How does an antibody grip a surface crowded with negative charge? This site on a YCII-related domain-containing protein from Actinomycetota is rich in aspartate and glutamate, with a few nonpolar side chains among them. Carboxylates are comfortable in water, so a binder that covers them has to make up for the water it displaces.

The target sequence: MAEVVVEIHVPMVPVSGPHLWIDRIEEFLTELEEGGDVEVPDDGEEFGDVYVFLLGGAGEEELLAAASRAVSLPDVPAGAFAMVTDDEAPEWGLGRRVDLPLR

The starting antibody Fv: VH: EVQLVQSGAEVKKPGASVKVSCKASGYTSTRDITHWVRQAPGQGLEWIGGIKPDPGRTYYRRKFQGRVTMTADTSTSTVYMELSSLRSEDTAVYYCARGPRMMYLPAYGFAYWGQGTLVTVSS VL: DVQVTQSPSSLSASVGDRVTITCRSSQSIDPKSLGKGLSWYLHKPGKAPQLLIYDISHRASGVPDRFSGSGSGTDFTLTISSLQPEDFATYYCLQSSKSTSTFGQGTKVEIK

The predicted pose of the binder on its target:
């Protein structure tokens, strides 16, 4: 039985200097994982023009709520979206697209 | 189907370095992790570390930090493991391995293995 | 570093016997976890290791159904329901946590 995975895709808009929001999201997701609310199955990384973060270990609604909170942190670029997929997907960017943050 | 082909056996003296290559063919991804594992004579399997070729992120077992360097050449689908300051106890067969998916998830284990590279460290 | 302990270190058994090997991890692994996993390998001298079981209980492609995996939390078991002559080998569990992994020390299965 496939397990739900939510991919958080955040546009990497050109900036001078580092993308500090990447560390900010990573720290936030780590805190959620330590609290037992979600799982972070692996490190995030660049994927084309976006940076992708992974979430699992909970139901789709909980994962999407966590994703929405992550992209609402300070200085996170606009245009983020989630892909609702599963652990059997052969690559990222597959599944159902959901715009973030949630309404 | 993925195939992993490693470079040939090496004989080294203590204090030298060795660099072993692992070339992937078949359905592969530069975002998947390639693991390195060794087995010294009379010992069990030991995970050394791994590399995701894009963006080149590495993960080393603490025992090997400072002595191991992993690199990748994405244009040739080849990863390298270099071990420095060799000692006789580094004599081992070194394997590269990876999971069955285009993208890495820890749950899936190491499905594909290279043939192994014997590294002998002797004076 | 995660610690992974196998038992026994070795065992002798006859063809047809049921063989059980255990693996204990210092980290708890939920069966539904994607970021932590436990897998089992068979290793014979002169050959590369072979994946037997992934994600605690799933047989890898081509692995006979006499091999099964089970467990949860910190305690995991590989079972060979009816040992065959080709099954003498050293068996390893592997605990993976994100991009890092730790092998157990191995269990050598010898045929009487």
């Amino acid at each position: 039985m496939a397990e739900v995975v939510v991919e958080i895709h955040v546009p990497m808009v050109p900036v001078s200097g580092p993308h500090l929001w990447i560390d900010r999201i990573e720290e936030f997701l780590t805190e959620l994982e330590e609290g037992g609310d979600v799982e972070v199955p692996d490190d995030g990384e660049e994927f084309g023009d976006v940076y992708v973060f992974l979430l699992g270990g909970a139901g789709e609604e909980e994962l999407l709520a966590a994703a929405s909170r992550a992209v609402s942190l300070p200085d996170v670029p606009a245009g983020a979206f989630a892909m609702v997929t599963d652990d059997e997907a052969p690559e990222w960017g597959l599944g159902r697209r959901v715009d973030l943050p949630l309404r | 189907e993925v195939q992993l082909v490693q470079s040939g056996a090496e004989v080294k003296k203590p204090g030298a370095s060795v660099k072993v290559s692992c070339k992937a063919s078949g359905y592969t991804s530069t975002r998947d992790i390639t693991h390195w594992v060794r087995q010294a004579p009379g010992q069990g399997l030991e995970w050394i570390g791994g590399i995701k070729p894009d963006p080149g992120r590495t993960y080393y077992r603490r025992k090997f930090q400072g002595r191991v360097t992993m690199t990748a050449d994405t244009s040739t689908s080849t990863v390298y493991m270099e071990l420095s300051s060799l000692r006789s106890e580094d004599t081992a067969v070194y394997y590269c391995a990876r999971g069955p998916r285009m993208m890495y998830l820890p749950a899936y284990g190491f499905a594909y293995w290279g043939q192994g590279t014997l590294v002998t460290v002797s004076s | 570093d995660v610690q992974v302990t196998q038992s026994p270190s070795s065992l002798s058994a006859s063809v047809g016997d049921r063989v059980t090997i255990t693996c204990r991890s210092s980290q708890s692994i939920d069966p539904k976890s994607l970021g932590k996993g436990l897998s089992w390998y068979l290793h014979k001298p002169g050959k590369a290791p072979q994946l037997l079981i992934y994600d605690i209980s799933h047989r890898a492609s081509g692995v006979p159904d006499r091999f099964s995996g089970s467990g949860s939390g910190t305690d995991f078991t590989l079972t060979i329901s009816s040992l065959q002559p080709e099954d003498f080998a050293t068996y390893y569990c592997l605990q993976s946590s994100k991009s890092t992994s730790t092998f157990g020390q191995g269990t050598k299965v010898e045929i009487k």

Binder residues are labelled heavy or light and numbered sequentially along each chain, not by an antibody scheme. Each candidate is built on the best design so far, the incumbent, and compared with it. All structures and outcomes here are computed, not measured.

## Light S33K

Problem: Light S33, in CDR-L1, hydrogen-bonds to target E39. What's the likely effect of S33K?

Solution: Likely no real change in predicted binding, so the incumbent stays. Lysine rests against target E39 without the hydrogen bond or a salt bridge. A nearby opposite charge does not guarantee a gain.

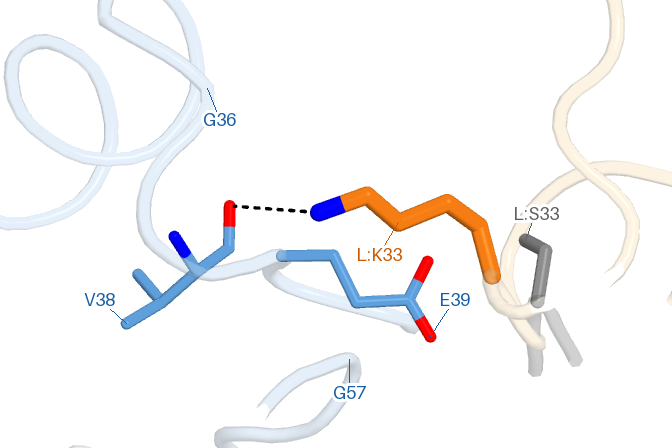
Light S33K with target G36, V38, E39 and G57; close-ups show the old side chain in gray, the new in orange and target residues in blue. Here and below, any dashes link polar atoms that lie close in one sampled model; the text counts only contacts that most of the models share.

## Light L34Y

Problem: Light L34 touches target E3, P41 and D87, and its backbone hydrogen-bonds to target E39. How is L34Y expected to bind relative to the incumbent?

Solution: Binding is likely impaired, and leucine stays. The variant cannot be placed reliably; perhaps the ring is too large for the space leucine fills.

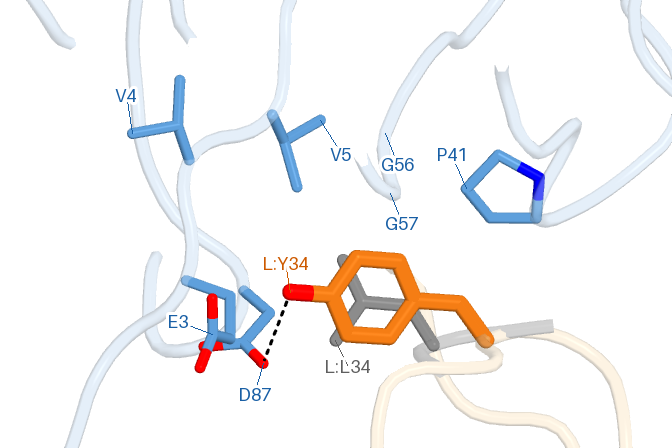
Light L34Y among target residues including E3, P41 and D87.

## Heavy M103R

Problem: Heavy M103, in CDR-H3, lies against target E91 and W92. Is predicted binding better after M103R, or not?

Solution: Not better, just about the same, so methionine remains. Arginine keeps the target W92 contact and forms a salt bridge with target E7. Lost contacts with target E91 and, through heavy R101, target E88 may offset that.

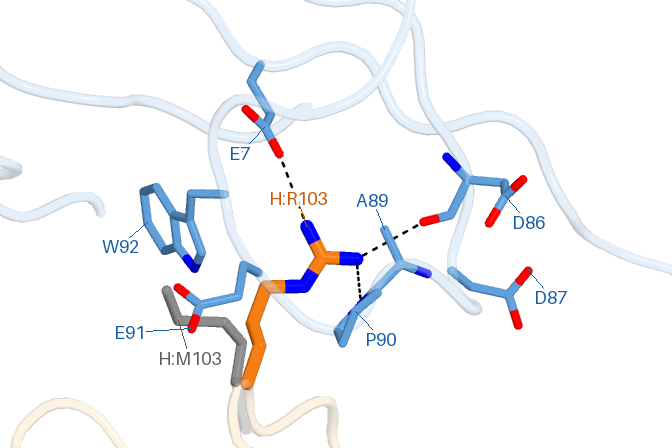
Heavy M103R near target E7, E91 and W92.

## Light S33Y

Problem: Light S33 offers target E39 a hydroxyl, a group that tyrosine also carries. Is the S33Y variant a weaker or stronger partner?

Solution: Weaker, the prediction suggests, and it is set aside. No dependable pose emerges. A rigid ring may hold the hydroxyl too far out to replace serine's.

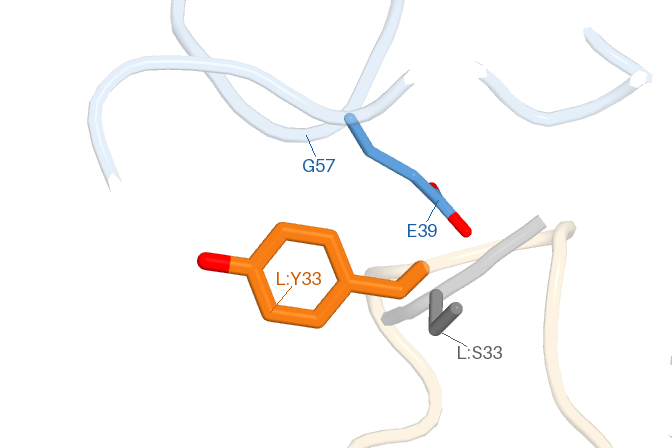
Light S33Y with target E39 and G57.

## Heavy P55R

Problem: Heavy P55, in CDR-H2, sits against E45 on a target strand. What's the likely effect of P55R?

Solution: A predicted gain in binding, making this the incumbent. Arginine still touches target E45 and reaches target E46 to form a salt bridge. Its length and charge plausibly suit this acidic stretch, although heavy K52 loses its own bridge to target E45.

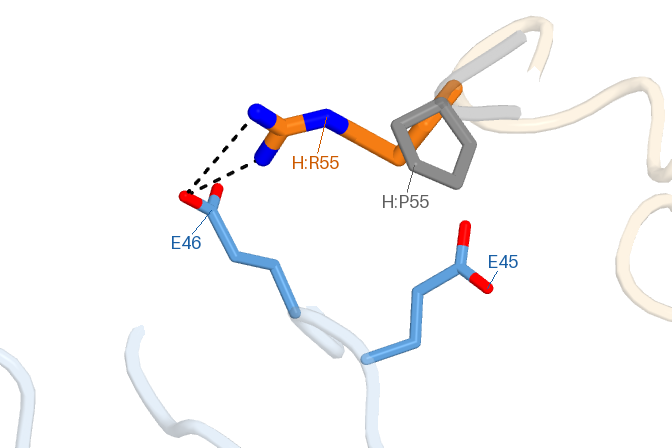
Heavy P55R beside target E45 and E46.

## Heavy K52E

Problem: Heavy K52, also in CDR-H2, forms a salt bridge with target D42. What binding outcome is expected for K52E?

Solution: Likely severely impaired relative to the incumbent, which stands. The pose is uncertain, but reversing the charge presumably turns attraction into repulsion.

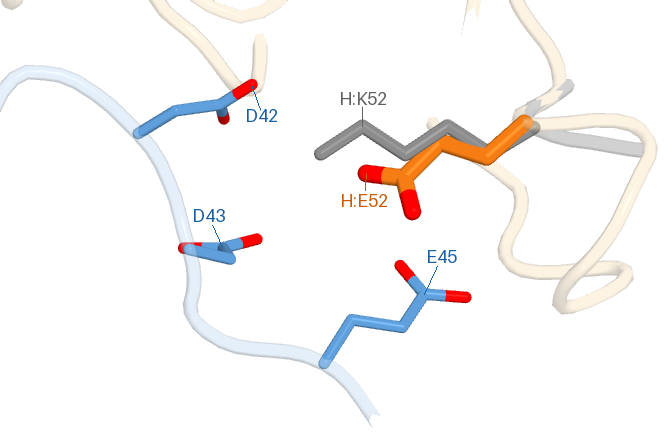
Heavy K52E laid onto the earlier design's pose, with target D42, D43 and E45.

## Light G35T/S99Y

Problem: Light G35 hydrogen-bonds to target E39 through its backbone, while light S99, in CDR-L3, hydrogen-bonds to target D42. Is predicted binding better after G35T/S99Y?

Solution: Better, yes, and both mutations carry forward. Threonine hydrogen-bonds to target E39 and nestles against it and target P41. Tyrosine bonds to the side chain and backbone of target D43. A closer fit along this loop may explain the gain, but neither mutation can be credited alone.

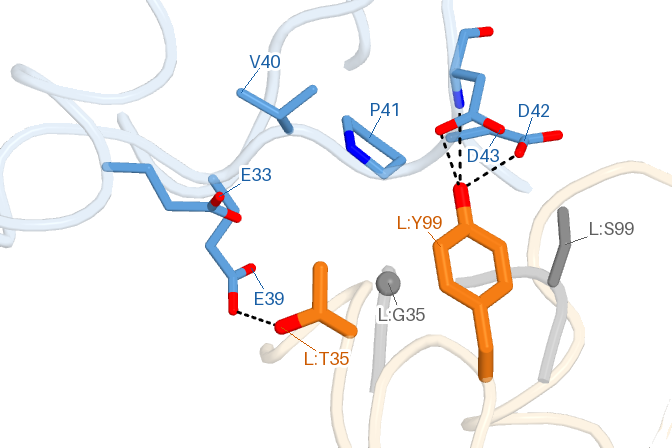
Light G35T/S99Y with target E33 and E39 through D43.

## Heavy R31V/light K98L

Problem: Heavy R31, in CDR-H1, now bridges to target E45 and touches target W92. Light K98, in CDR-L3, bridges to E33 on a target helix and hydrogen-bonds to the target V40 backbone. Does R31V/K98L make a weaker or stronger partner?

Solution: Far weaker, by prediction, and neither mutation is kept. There is no trustworthy pose. Removing two positive charges is a plausible cause, though this candidate cannot apportion the damage.

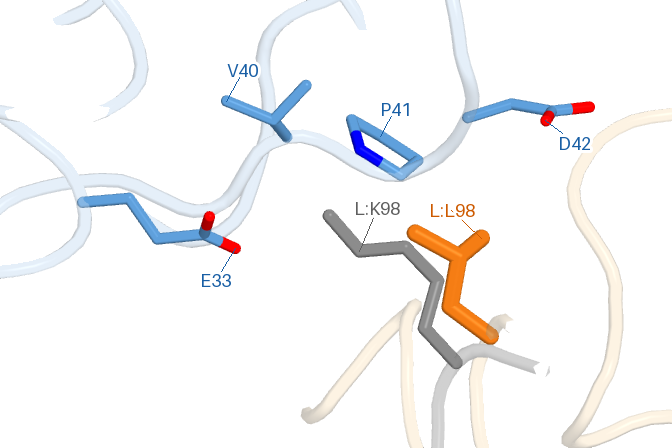
Light K98L, one of the two mutations, with target E33, V40, P41 and D42.

## Heavy M103W

Problem: In the incumbent, heavy M103 touches only target W92. What's the likely effect of M103W?

Solution: Little change in predicted binding, so the incumbent holds. Tryptophan spreads across target V5, L54 and W92, while heavy Y104 loses target V5 and P41. The neighbours may simply be trading nonpolar contacts.

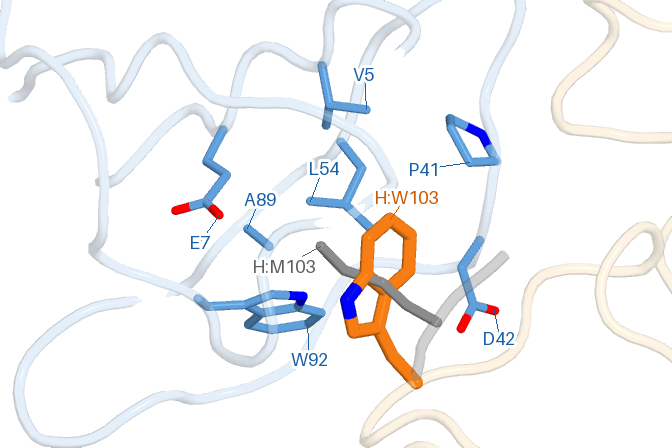
Heavy M103W near target V5, P41, L54 and W92.

## Light K98L

Problem: Light K98 links target E33 and the target V40 backbone. How is K98L alone expected to compare with the incumbent?

Solution: Binding is likely greatly impaired, so lysine stays. Although the pose is unresolved, leucine can supply neither a salt bridge nor a side-chain hydrogen bond. This mutation could account for the earlier pair's loss, leaving the effect of heavy R31V unknown.

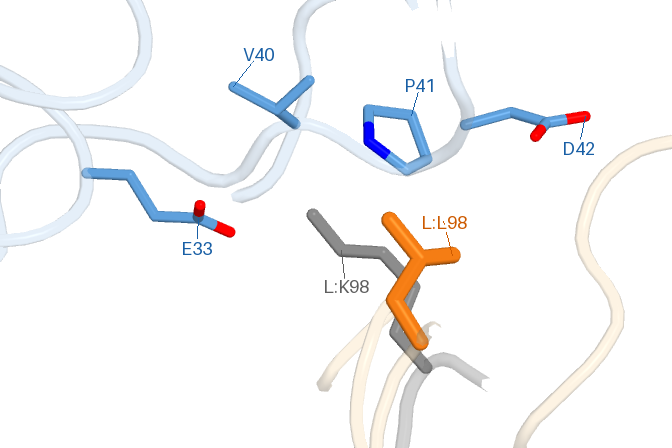
Light K98L with target E33, V40, P41 and D42.

## Heavy L105F

Problem: Heavy L105, in CDR-H3, touches target D87 in the starting design but has no consistent contact in the incumbent. Is binding better after L105F, or not?

Solution: Better, the prediction says, and this becomes the incumbent. Phenylalanine lies against target D87, as does heavy Y108, while heavy M103 shifts from target W92 to target D42 and L54. The broader ring may fill a gap and help seat the loop.

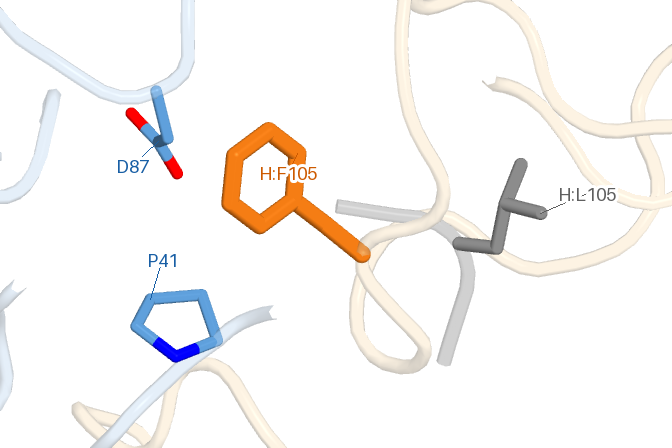
Heavy L105F with target P41 and D87.

## Light S33N

Problem: Light S33 still hydrogen-bonds to target E39. Is the S33N variant a weaker or stronger partner?

Solution: Much weaker, it appears from the modelling, so serine stays. Asparagine keeps the hydrogen bond and adds packing against target E39. The contacts do not explain so large a loss.

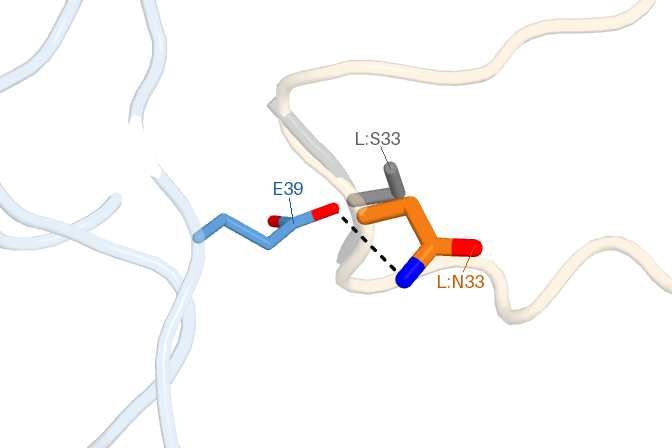
Light S33N beside target E39.

## Light T35H

Problem: Light T35 both touches and hydrogen-bonds to target E39. What's the likely effect of T35H?

Solution: A large predicted loss in binding, and threonine is retained. Histidine touches target E39 and P41, but its hydrogen bond goes to the target V40 backbone. Light K32 and L34 also lose contacts, suggesting that the ring unsettles CDR-L1.

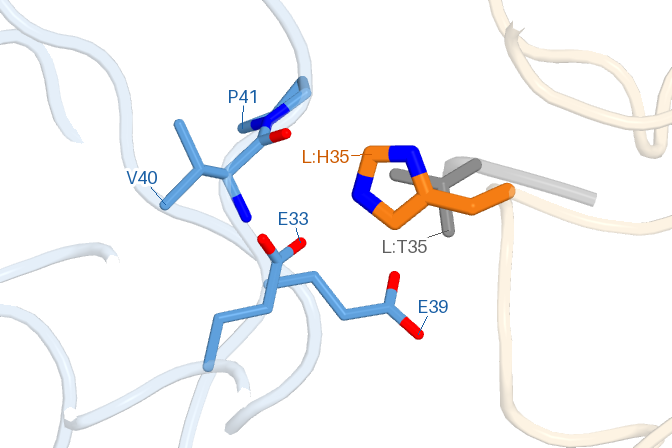
Light T35H with target E33, E39, V40 and P41.

## Light K98R

Problem: Light K98 now touches target P41 as well as bonding to target E33 and V40. What binding outcome is expected for K98R?

Solution: Likely impaired, leaving the incumbent in place. Arginine makes the same kinds of contact, so these offer no clear explanation. Its bulkier tip may disturb the wider fit, as heavy M103 loses target D42 and light L34 loses target G56.

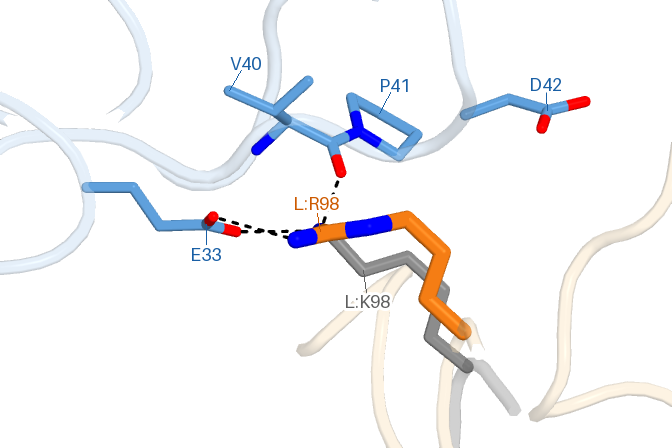
Light K98R with target E33, V40, P41 and D42.

## Light S33T

Problem: Light S33T adds a methyl group beside the hydroxyl that bonds to target E39. Is predicted binding better?

Solution: No, it's worse, and serine remains. Threonine only grazes target E39, and light L34 loses contact with target P41 and G56. The branch may turn the hydroxyl away from its partner.

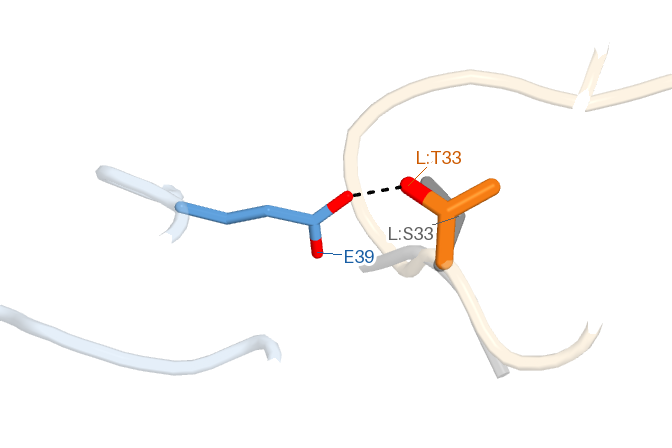
Light S33T beside target E39.

## What this target wants

The best design combines heavy P55R/L105F with light G35T/S99Y. It is predicted to bind far better than the start, with moderate confidence in the modelled interface.

Its sequence: VH: EVQLVQSGAEVKKPGASVKVSCKASGYTSTRDITHWVRQAPGQGLEWIGGIKPDRGRTYYRRKFQGRVTMTADTSTSTVYMELSSLRSEDTAVYYCARGPRMMYFPAYGFAYWGQGTLVTVSS VL: DVQVTQSPSSLSASVGDRVTITCRSSQSIDPKSLTKGLSWYLHKPGKAPQLLIYDISHRASGVPDRFSGSGSGTDFTLTISSLQPEDFATYYCLQSSKYTSTFGQGTKVEIK

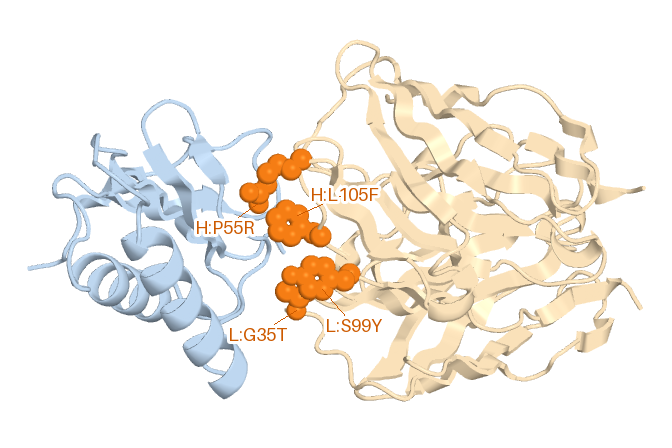
The final complex, with the target in pale blue, the binder in pale orange and side chains that differ from the start as orange spheres.

The predictions favor precisely placed positive charge: lysine at heavy 52 for target D42, and lysine at light 98 for target E33 and the V40 backbone. Heavy R57, never varied, also bridges to target D42 and D43. Arginine is preferred to proline at heavy 55, though neither it nor light Y99 shows a clear contact in the final model.

Around target E39, they favor serine at light 33, leucine at light 34 and threonine at light 35, the last introduced together with light Y99. In CDR-H3, they favor phenylalanine at heavy 105, joining heavy Y108 against target D87, while heavy 103 accepts methionine, arginine or tryptophan about equally.

They argue against an acid at heavy 52, leucine or even arginine at light 98, and aromatic rings at light 33 to 35. Asparagine and threonine also fare poorly at light 33, yet lysine is tolerated there in the starting design, so size alone is no guide.